# Shaping a nanobody against desulfoferrodoxin

An isoleucine on a loop of desulfoferrodoxin offers a binder a branched, nonpolar side chain, in a site that also includes leucine, methionine and charged residues.

Target sequence: MPNQYEIYKCIHCGNIVEVLHAGGGDLVCCGEPMKLMKEGTSDGAKEKHVPVIEKTANGYKVTVGSVAHPMEEKHWIEWIELVADGVSYKKFLKPGDAPEAEFCIKADKVVAREYCNLHGHWKAEA

Starting nanobody (VHH): EVQLQESGGGLVQAGGSLRLSCAASGRTLSNAVTGWFRQAPGKEREFVAEIDGRYGVTYYADSVKGRFTISRDNAKNTVYLQMNSLKPEDTAVYYCAAGVLMGGDMDYWGQGTQVTVSS

Structure prediction before any mutation:
Amino acid sequence: MPNQYEIYKCIHCGNIVEVLHAGGGDLVCCGEPMKLMKEGTSDGAKEKHVPVIEKTANGYKVTVGSVAHPMEEKHWIEWIELVADGVSYKKFLKPGDAPEAEFCIKADKVVAREYCNLHGHWKAEA
Amino acid sequence: EVQLQESGGGLVQAGGSLRLSCAASGRTLSNAVTGWFRQAPGKEREFVAEIDGRYGVTYYADSVKGRFTISRDNAKNTVYLQMNSLKPEDTAVYYCAAGVLMGGDMDYWGQGTQVTVSS
């Protein structure tokens, strides 16, 4: 059953969707159930994929990861997300960008998530 | 629905070569991760190689690096495993599989093809 903020991907066409409202039904694309992109379920290197969250004067800086992830045409971080107080903020990235994002928000607890085009979805909390 | 069909297995002398094929039907593998796994008698199934269909990025188990090459032909919806310098230890049933992530679980599996390497 889908839950809010879950990311699903179609194995056939590659469409990625995020659940905004959990209605209780199955997500289907290309005639088959979409795959839940559960955080931390590939064997990619944790030091390159687990987001690092740094509190800044005006909010948070998120870097992927403690060792910088490649940002190459065939292997890159597609987006970095910060979730706080029921709000999701996303910065979409392209090959050649630095694997980082800054978010100007005030919140005591945050969850950072990022998506690697090859190794999937990863998260950290602060 | 995706169905995966392996072919190209057989008996070969040590040092020889085989090429396995994995043909997909029903849906395209051009955005999928497709790979090869093998299971020898009395052993657990082990990873051999995988390729991302969209970007062509490959990954290999250490035991086969330099000897095996995975490739794909998206127009034919087929993935290949070229096996060179075969050893008796490579004897196994080889399975083709497809999923969404490099290094992740696979969602579709073929029925397997036997490779036997004689000394």

All structures here are predicted, and the outcomes come from scoring their interfaces, with nothing measured. Residues are numbered sequentially along each chain, without an antibody numbering scheme.

At the start, the nanobody's binding loops CDR1 and CDR3 meet at that isoleucine, target Ile11, while CDR2 and CDR3 touch target Leu118. Each variant is made from the best design so far and compared with it.

## CDR3 and its neighbors in CDR2

What do Gly99Leu and Gly103Asn do in CDR3?

Result: The variant comes out far behind in the prediction. Binder Gly99 originally grazes target Ile11, and binder Gly103 shares a backbone hydrogen bond with target Asp43. The mutant cannot be placed reliably, so its contacts are unknown. The loop may need glycine's small size or flexibility at one or both positions.

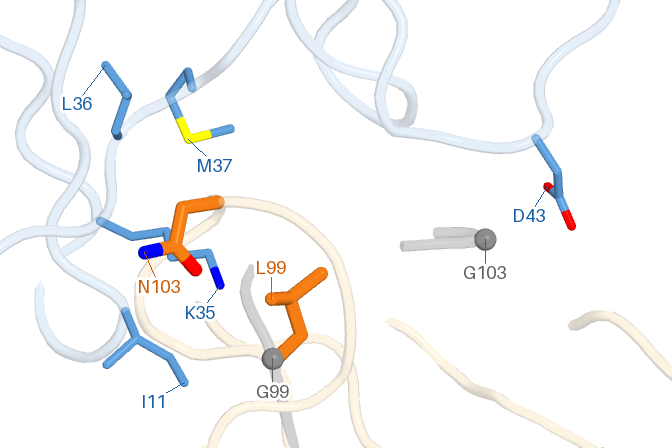
Gly99Leu and Gly103Asn are laid onto the earlier pose near target Ile11, Met37 and Asp43, with old side chains gray, new ones orange and target residues blue. Here and below, any dashes link polar atoms that lie close in one sampled model; some don't hold up in repeat predictions, and the text doesn't count them.

How does Asp52Trp fare with Leu101Asp?

Result: The pair is computed to be highly unfavorable. Beforehand, binder Asp52 rests against target Leu118, and binder Leu101 against target Met37, Ser42, His119 and Gly120. No dependable pose emerges afterward. Crowding by tryptophan or a partly buried negative charge could be responsible.

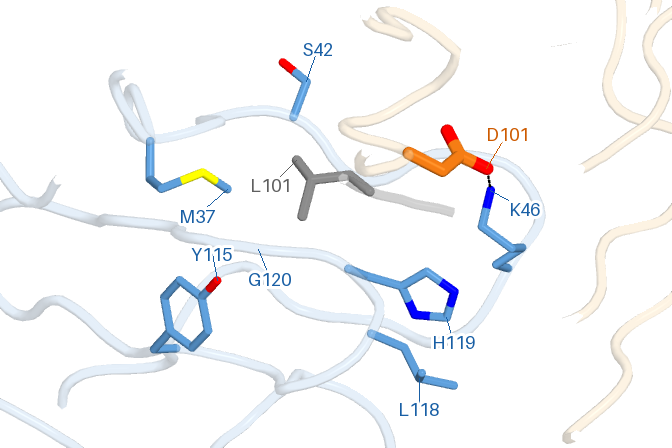
Leu101Asp is shown among target Met37, Ser42, His119 and Gly120.

What follows from Val100Ile and Tyr108Phe?

Result: Predicted binding is about the same. Isoleucine keeps valine's contacts with target Ile11, Lys35 and Met37 and also reaches Lys9. Phenylalanine stays against target Ile11 but lacks the hydroxyl that bonds to target Glu32. Neither mutation is kept.

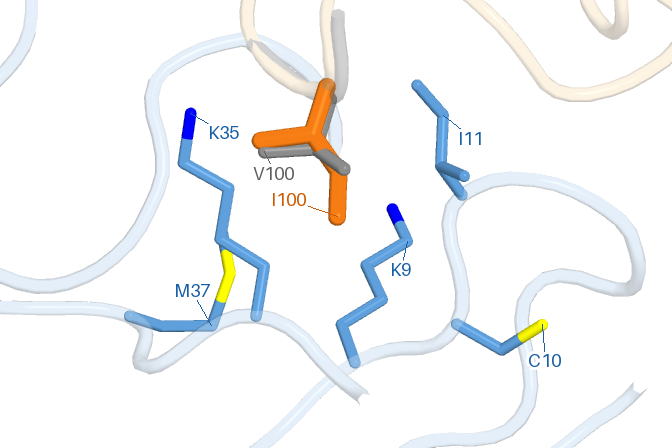
Val100Ile appears beside target Lys9, Ile11, Lys35 and Met37.

What about Asp52Glu with Leu101Gly?

Result: The variant comes out roughly level in the prediction and is set aside. Glutamate touches target Leu118 as aspartate does. Glycine gives up leucine's packing and only brushes that same target residue, suggesting that a large side chain at binder position 101 is dispensable. A new hydrogen bond from the backbone of binder Met102 to target Ser42 may compensate.

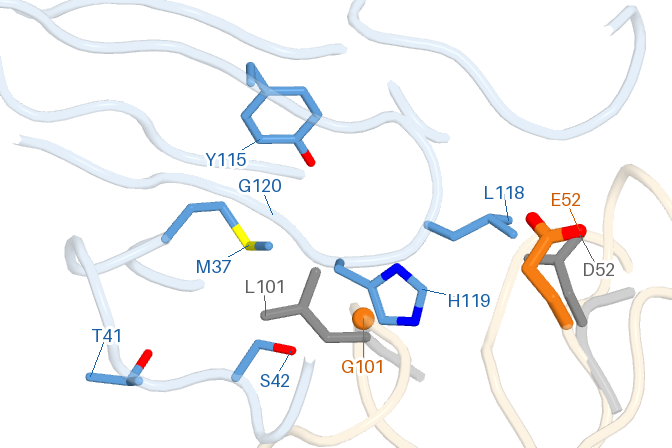
Leu101Gly and Asp52Glu are drawn with target Met37, Ser42, Leu118 and His119.

What does Val100Ile do alone?

Result: The modelled interaction is essentially unchanged. The extra carbon again extends the contacts to target Lys9, without evident benefit in this setting. The starting sequence remains the best design so far.

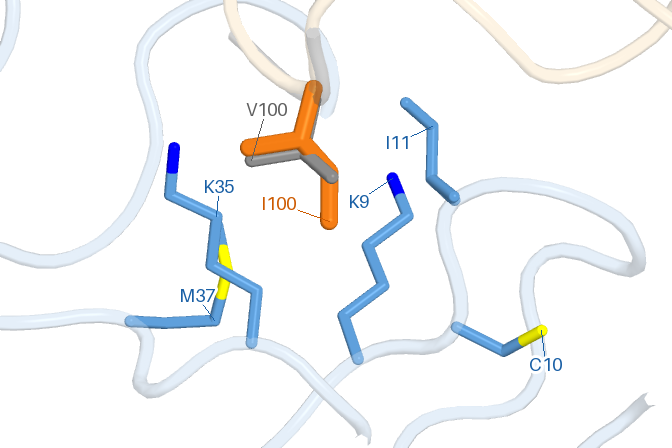
Val100Ile is seen with target Lys9, Ile11, Lys35 and Met37.

## CDR2 and CDR3 around target Leu118

How do Asp52Asn and Tyr59Asp affect the design?

Result: The variant is predicted to bind more tightly and becomes the best design so far. Asparagine retains the contact with target Leu118, while binder position 59 has no steady contact before or after. A neutral amide may suit a nonpolar neighbor better than a carboxylate does, but the contacts do not explain the gain, and neither mutation is tested alone.

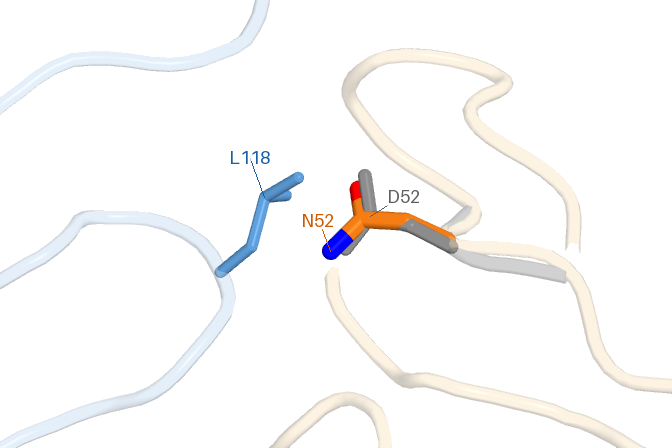
Asp52Asn is shown next to target Leu118.

What happens with Arg54Lys?

Result: The two designs are about equal by the score, and arginine stays. Both side chains are positively charged, and neither holds a lasting contact with the target here.

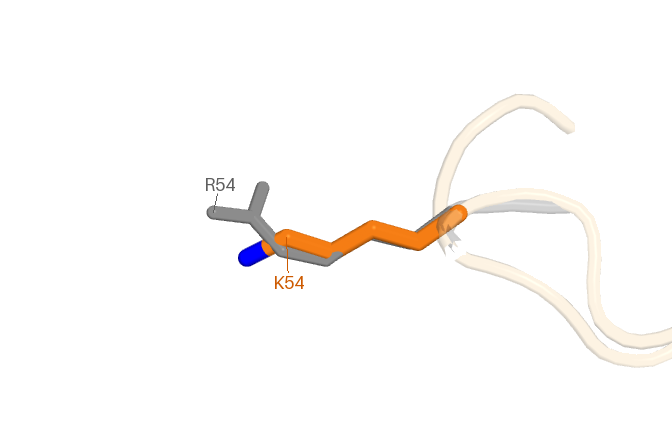
Arg54Lys appears with no target residue near enough to draw.

What is the effect of Val57Leu with Gly99His?

Result: The modelled interaction gets much weaker. Binder Val57 lies against target Leu118 and binder Gly99 skims target Ile11, but enlarging both leaves no trustworthy pose. Together with the Gly99Leu variant, this suggests little room at position 99, although a second mutation accompanies it each time.

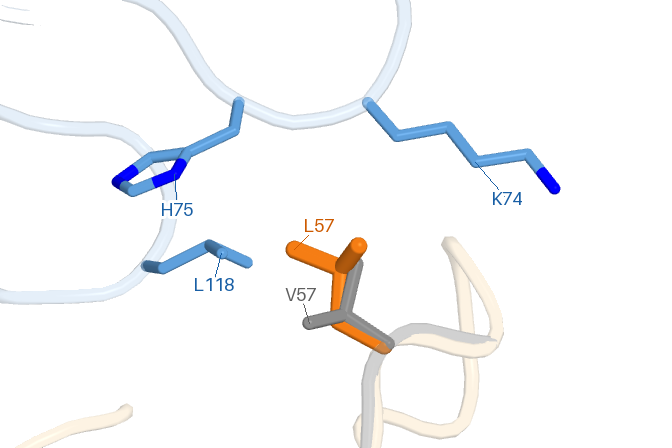
Val57Leu is overlaid on the earlier pose near target Lys74, His75 and Leu118.

Where do Tyr55Glu and Met102Tyr leave the design?

Result: It comes out behind in the prediction. Binder Tyr55 spans target Lys74, Trp76 and Asn117, whereas glutamate touches only Lys74. Tyrosine at binder position 102 preserves methionine's packing and backbone hydrogen bond with target Leu118. Losing the broad aromatic surface at 55 is a plausible cost, though contacts also shift elsewhere.

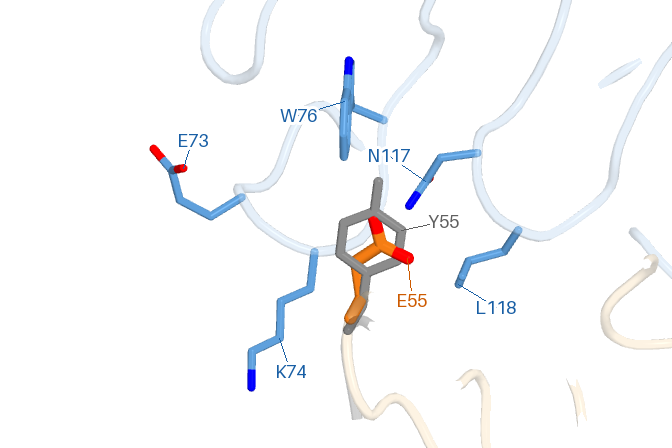
Tyr55Glu is pictured with target Lys74, Trp76 and Asn117.

How does Leu101Gly combine with Met102Leu?

Result: This variant is predicted to bind more weakly. Glycine makes no stable contact, and the new leucine lies against target Met37 and His119 instead of Leu118. The backbone hydrogen bonds from binder 102 to target Leu118 and from binder Gly103 to target Asp43 both disappear. Since Leu101Gly is tolerated alongside Asp52Glu, this lost backbone pairing seems the likelier cause.

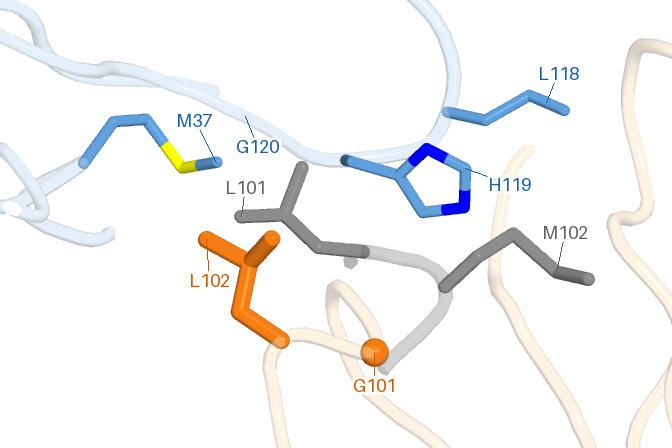
Leu101Gly and Met102Leu are shown near target Met37, Leu118 and His119, with the old binder laid onto the new pose.

## The loops spanning target Ile11 and Leu118

What comes of Thr28Leu in CDR1 and Leu101Thr in CDR3?

Result: The modelled interaction gets stronger, and both mutations are carried forward. Binder position 28 trades a backbone hydrogen bond to target His12 for packing against target Ile11 and His12. At binder 101, the smaller threonine retains only target His119. Binder Asn31 gains a hydrogen bond to the backbone of target Ile11 and binder Tyr55 reaches target Leu118, while binder Arg27 lets go of target His12 and Cys30. Better nonpolar cover for Ile11 may contribute, but the mutations' effects cannot be separated.

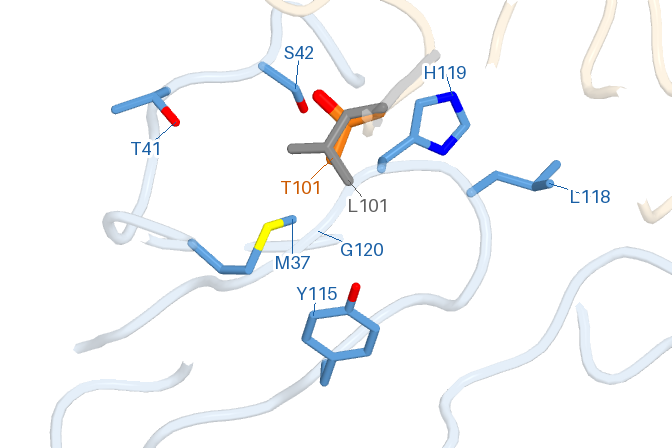
Leu101Thr is drawn among target Met37, Ser42, Leu118 and His119.

What does Val100Ile do in this background?

Result: It comes out ahead in the prediction and joins the best design so far. Isoleucine again adds target Lys9 to its contacts, while binder Gly103 loses its backbone bond to target Asp43. The same added contact brings no gain in the starting design, so it cannot be the whole explanation. The intervening mutations may let the larger side chain fit better.

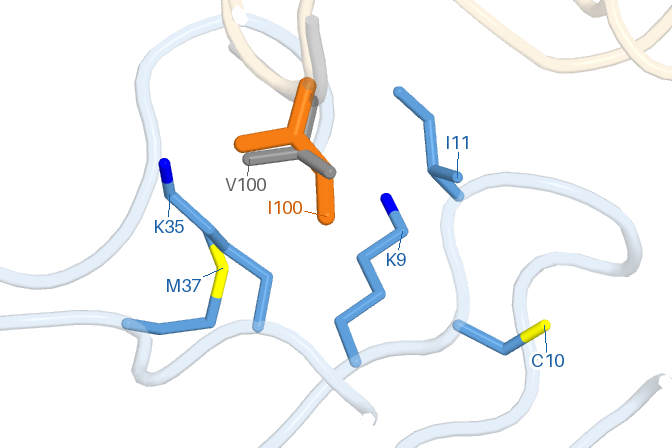
Val100Ile is viewed alongside target Lys9, Ile11, Lys35 and Met37.

How does the design respond to Tyr55Arg and Met102Trp?

Result: The variant is far inferior by the score. Before the change, binder Tyr55 covers target Trp76, Asn117 and Leu118, and binder Met102 also engages Leu118. Afterward the pose is too uncertain to read. Arginine may replace the aromatic ring poorly, or tryptophan may be too bulky.

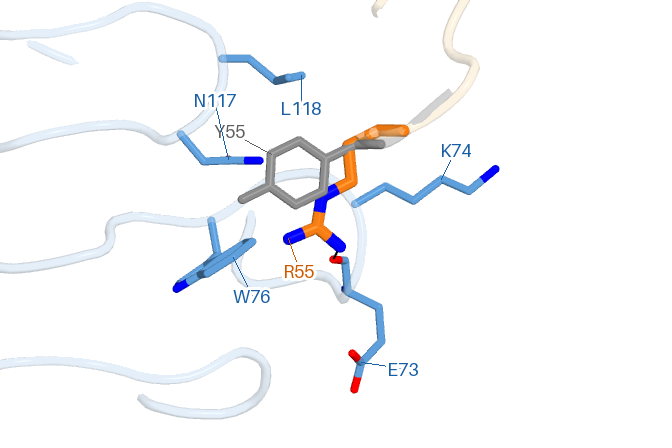
Tyr55Arg appears near target Lys74, Trp76, Asn117 and Leu118.

What do Asn52Gly and Tyr108Arg bring?

Result: Binding is predicted to be much weaker. Glycine scarcely reaches target Leu118, where asparagine rests against it. Arginine replaces tyrosine's hydrogen bond to target Glu32 with a salt bridge but loses target Ile11, and binder Leu28 also leaves target Ile11 and His12. The charge pair apparently cannot make up for the lost packing.

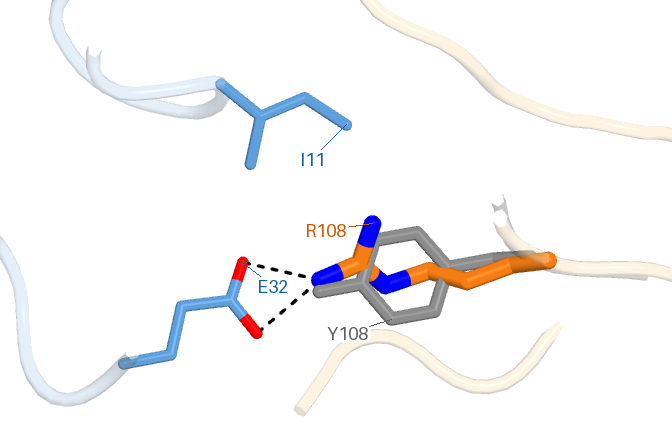
Tyr108Arg is shown with target Ile11 and Glu32.

What happens when Ile100Val accompanies Met102Tyr?

Result: The combination is computed to be strongly unfavorable. Valine no longer reaches target Lys9. Tyrosine keeps the backbone bond and packing with target Leu118 and adds target His119, but binder Thr101 loses His119 and binder Tyr55 loses Leu118. Undoing Val100Ile probably accounts for part of the drop, and the new ring may displace its neighbors.

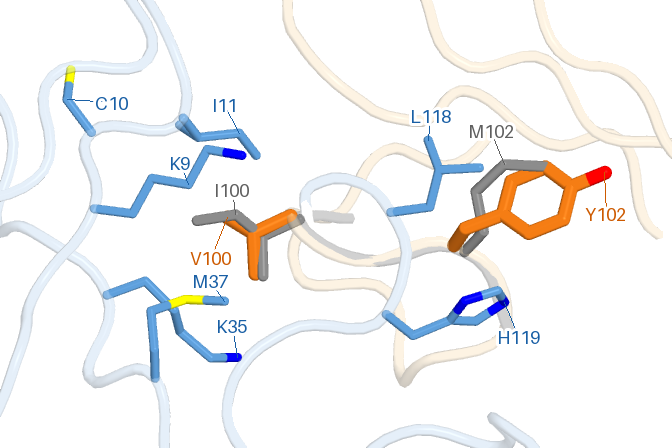
Ile100Val and Met102Tyr are drawn with target Lys9, Ile11, Leu118 and His119.

## The whole interface

The overall best design carries Thr28Leu, Asp52Asn, Tyr59Asp, Val100Ile and Leu101Thr. It comes out far ahead of the start in the prediction, with a confidently modelled interface.

Final sequence: EVQLQESGGGLVQAGGSLRLSCAASGRLLSNAVTGWFRQAPGKEREFVAEINGRYGVTDYADSVKGRFTISRDNAKNTVYLQMNSLKPEDTAVYYCAAGITMGGDMDYWGQGTQVTVSS

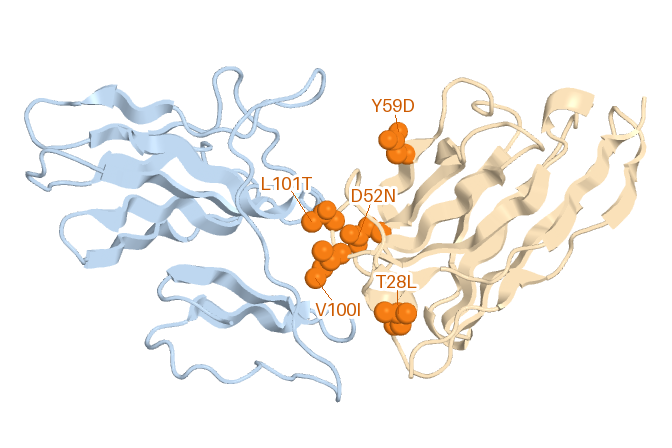
The final complex shows the target in pale blue and the binder in pale orange, with side chains that differ from the start as orange spheres.

The predictions favor nonpolar cover around target Ile11, supplied by binder Leu28, Ala32, Ile100 and Tyr108, though the advantage of Ile100 depends on the surrounding sequence. Polar contacts border this patch: binder Asn31 bonds to the target backbone, binder Tyr108 to target Glu32, and binder Asp107 pairs with target Lys35.

Around target Leu118, the favored binder has neutral Asn52, aromatic Tyr55, compact Val57 and flexible Met102, whose backbone pairs with the target's. Binder position 101 can be small.

The warnings are less certain, since they come from paired mutations. The predictions favor avoiding bulk at binder Gly99, aromatic rings at 102, charge at 55, 101 or 108, and either extreme of size at 52.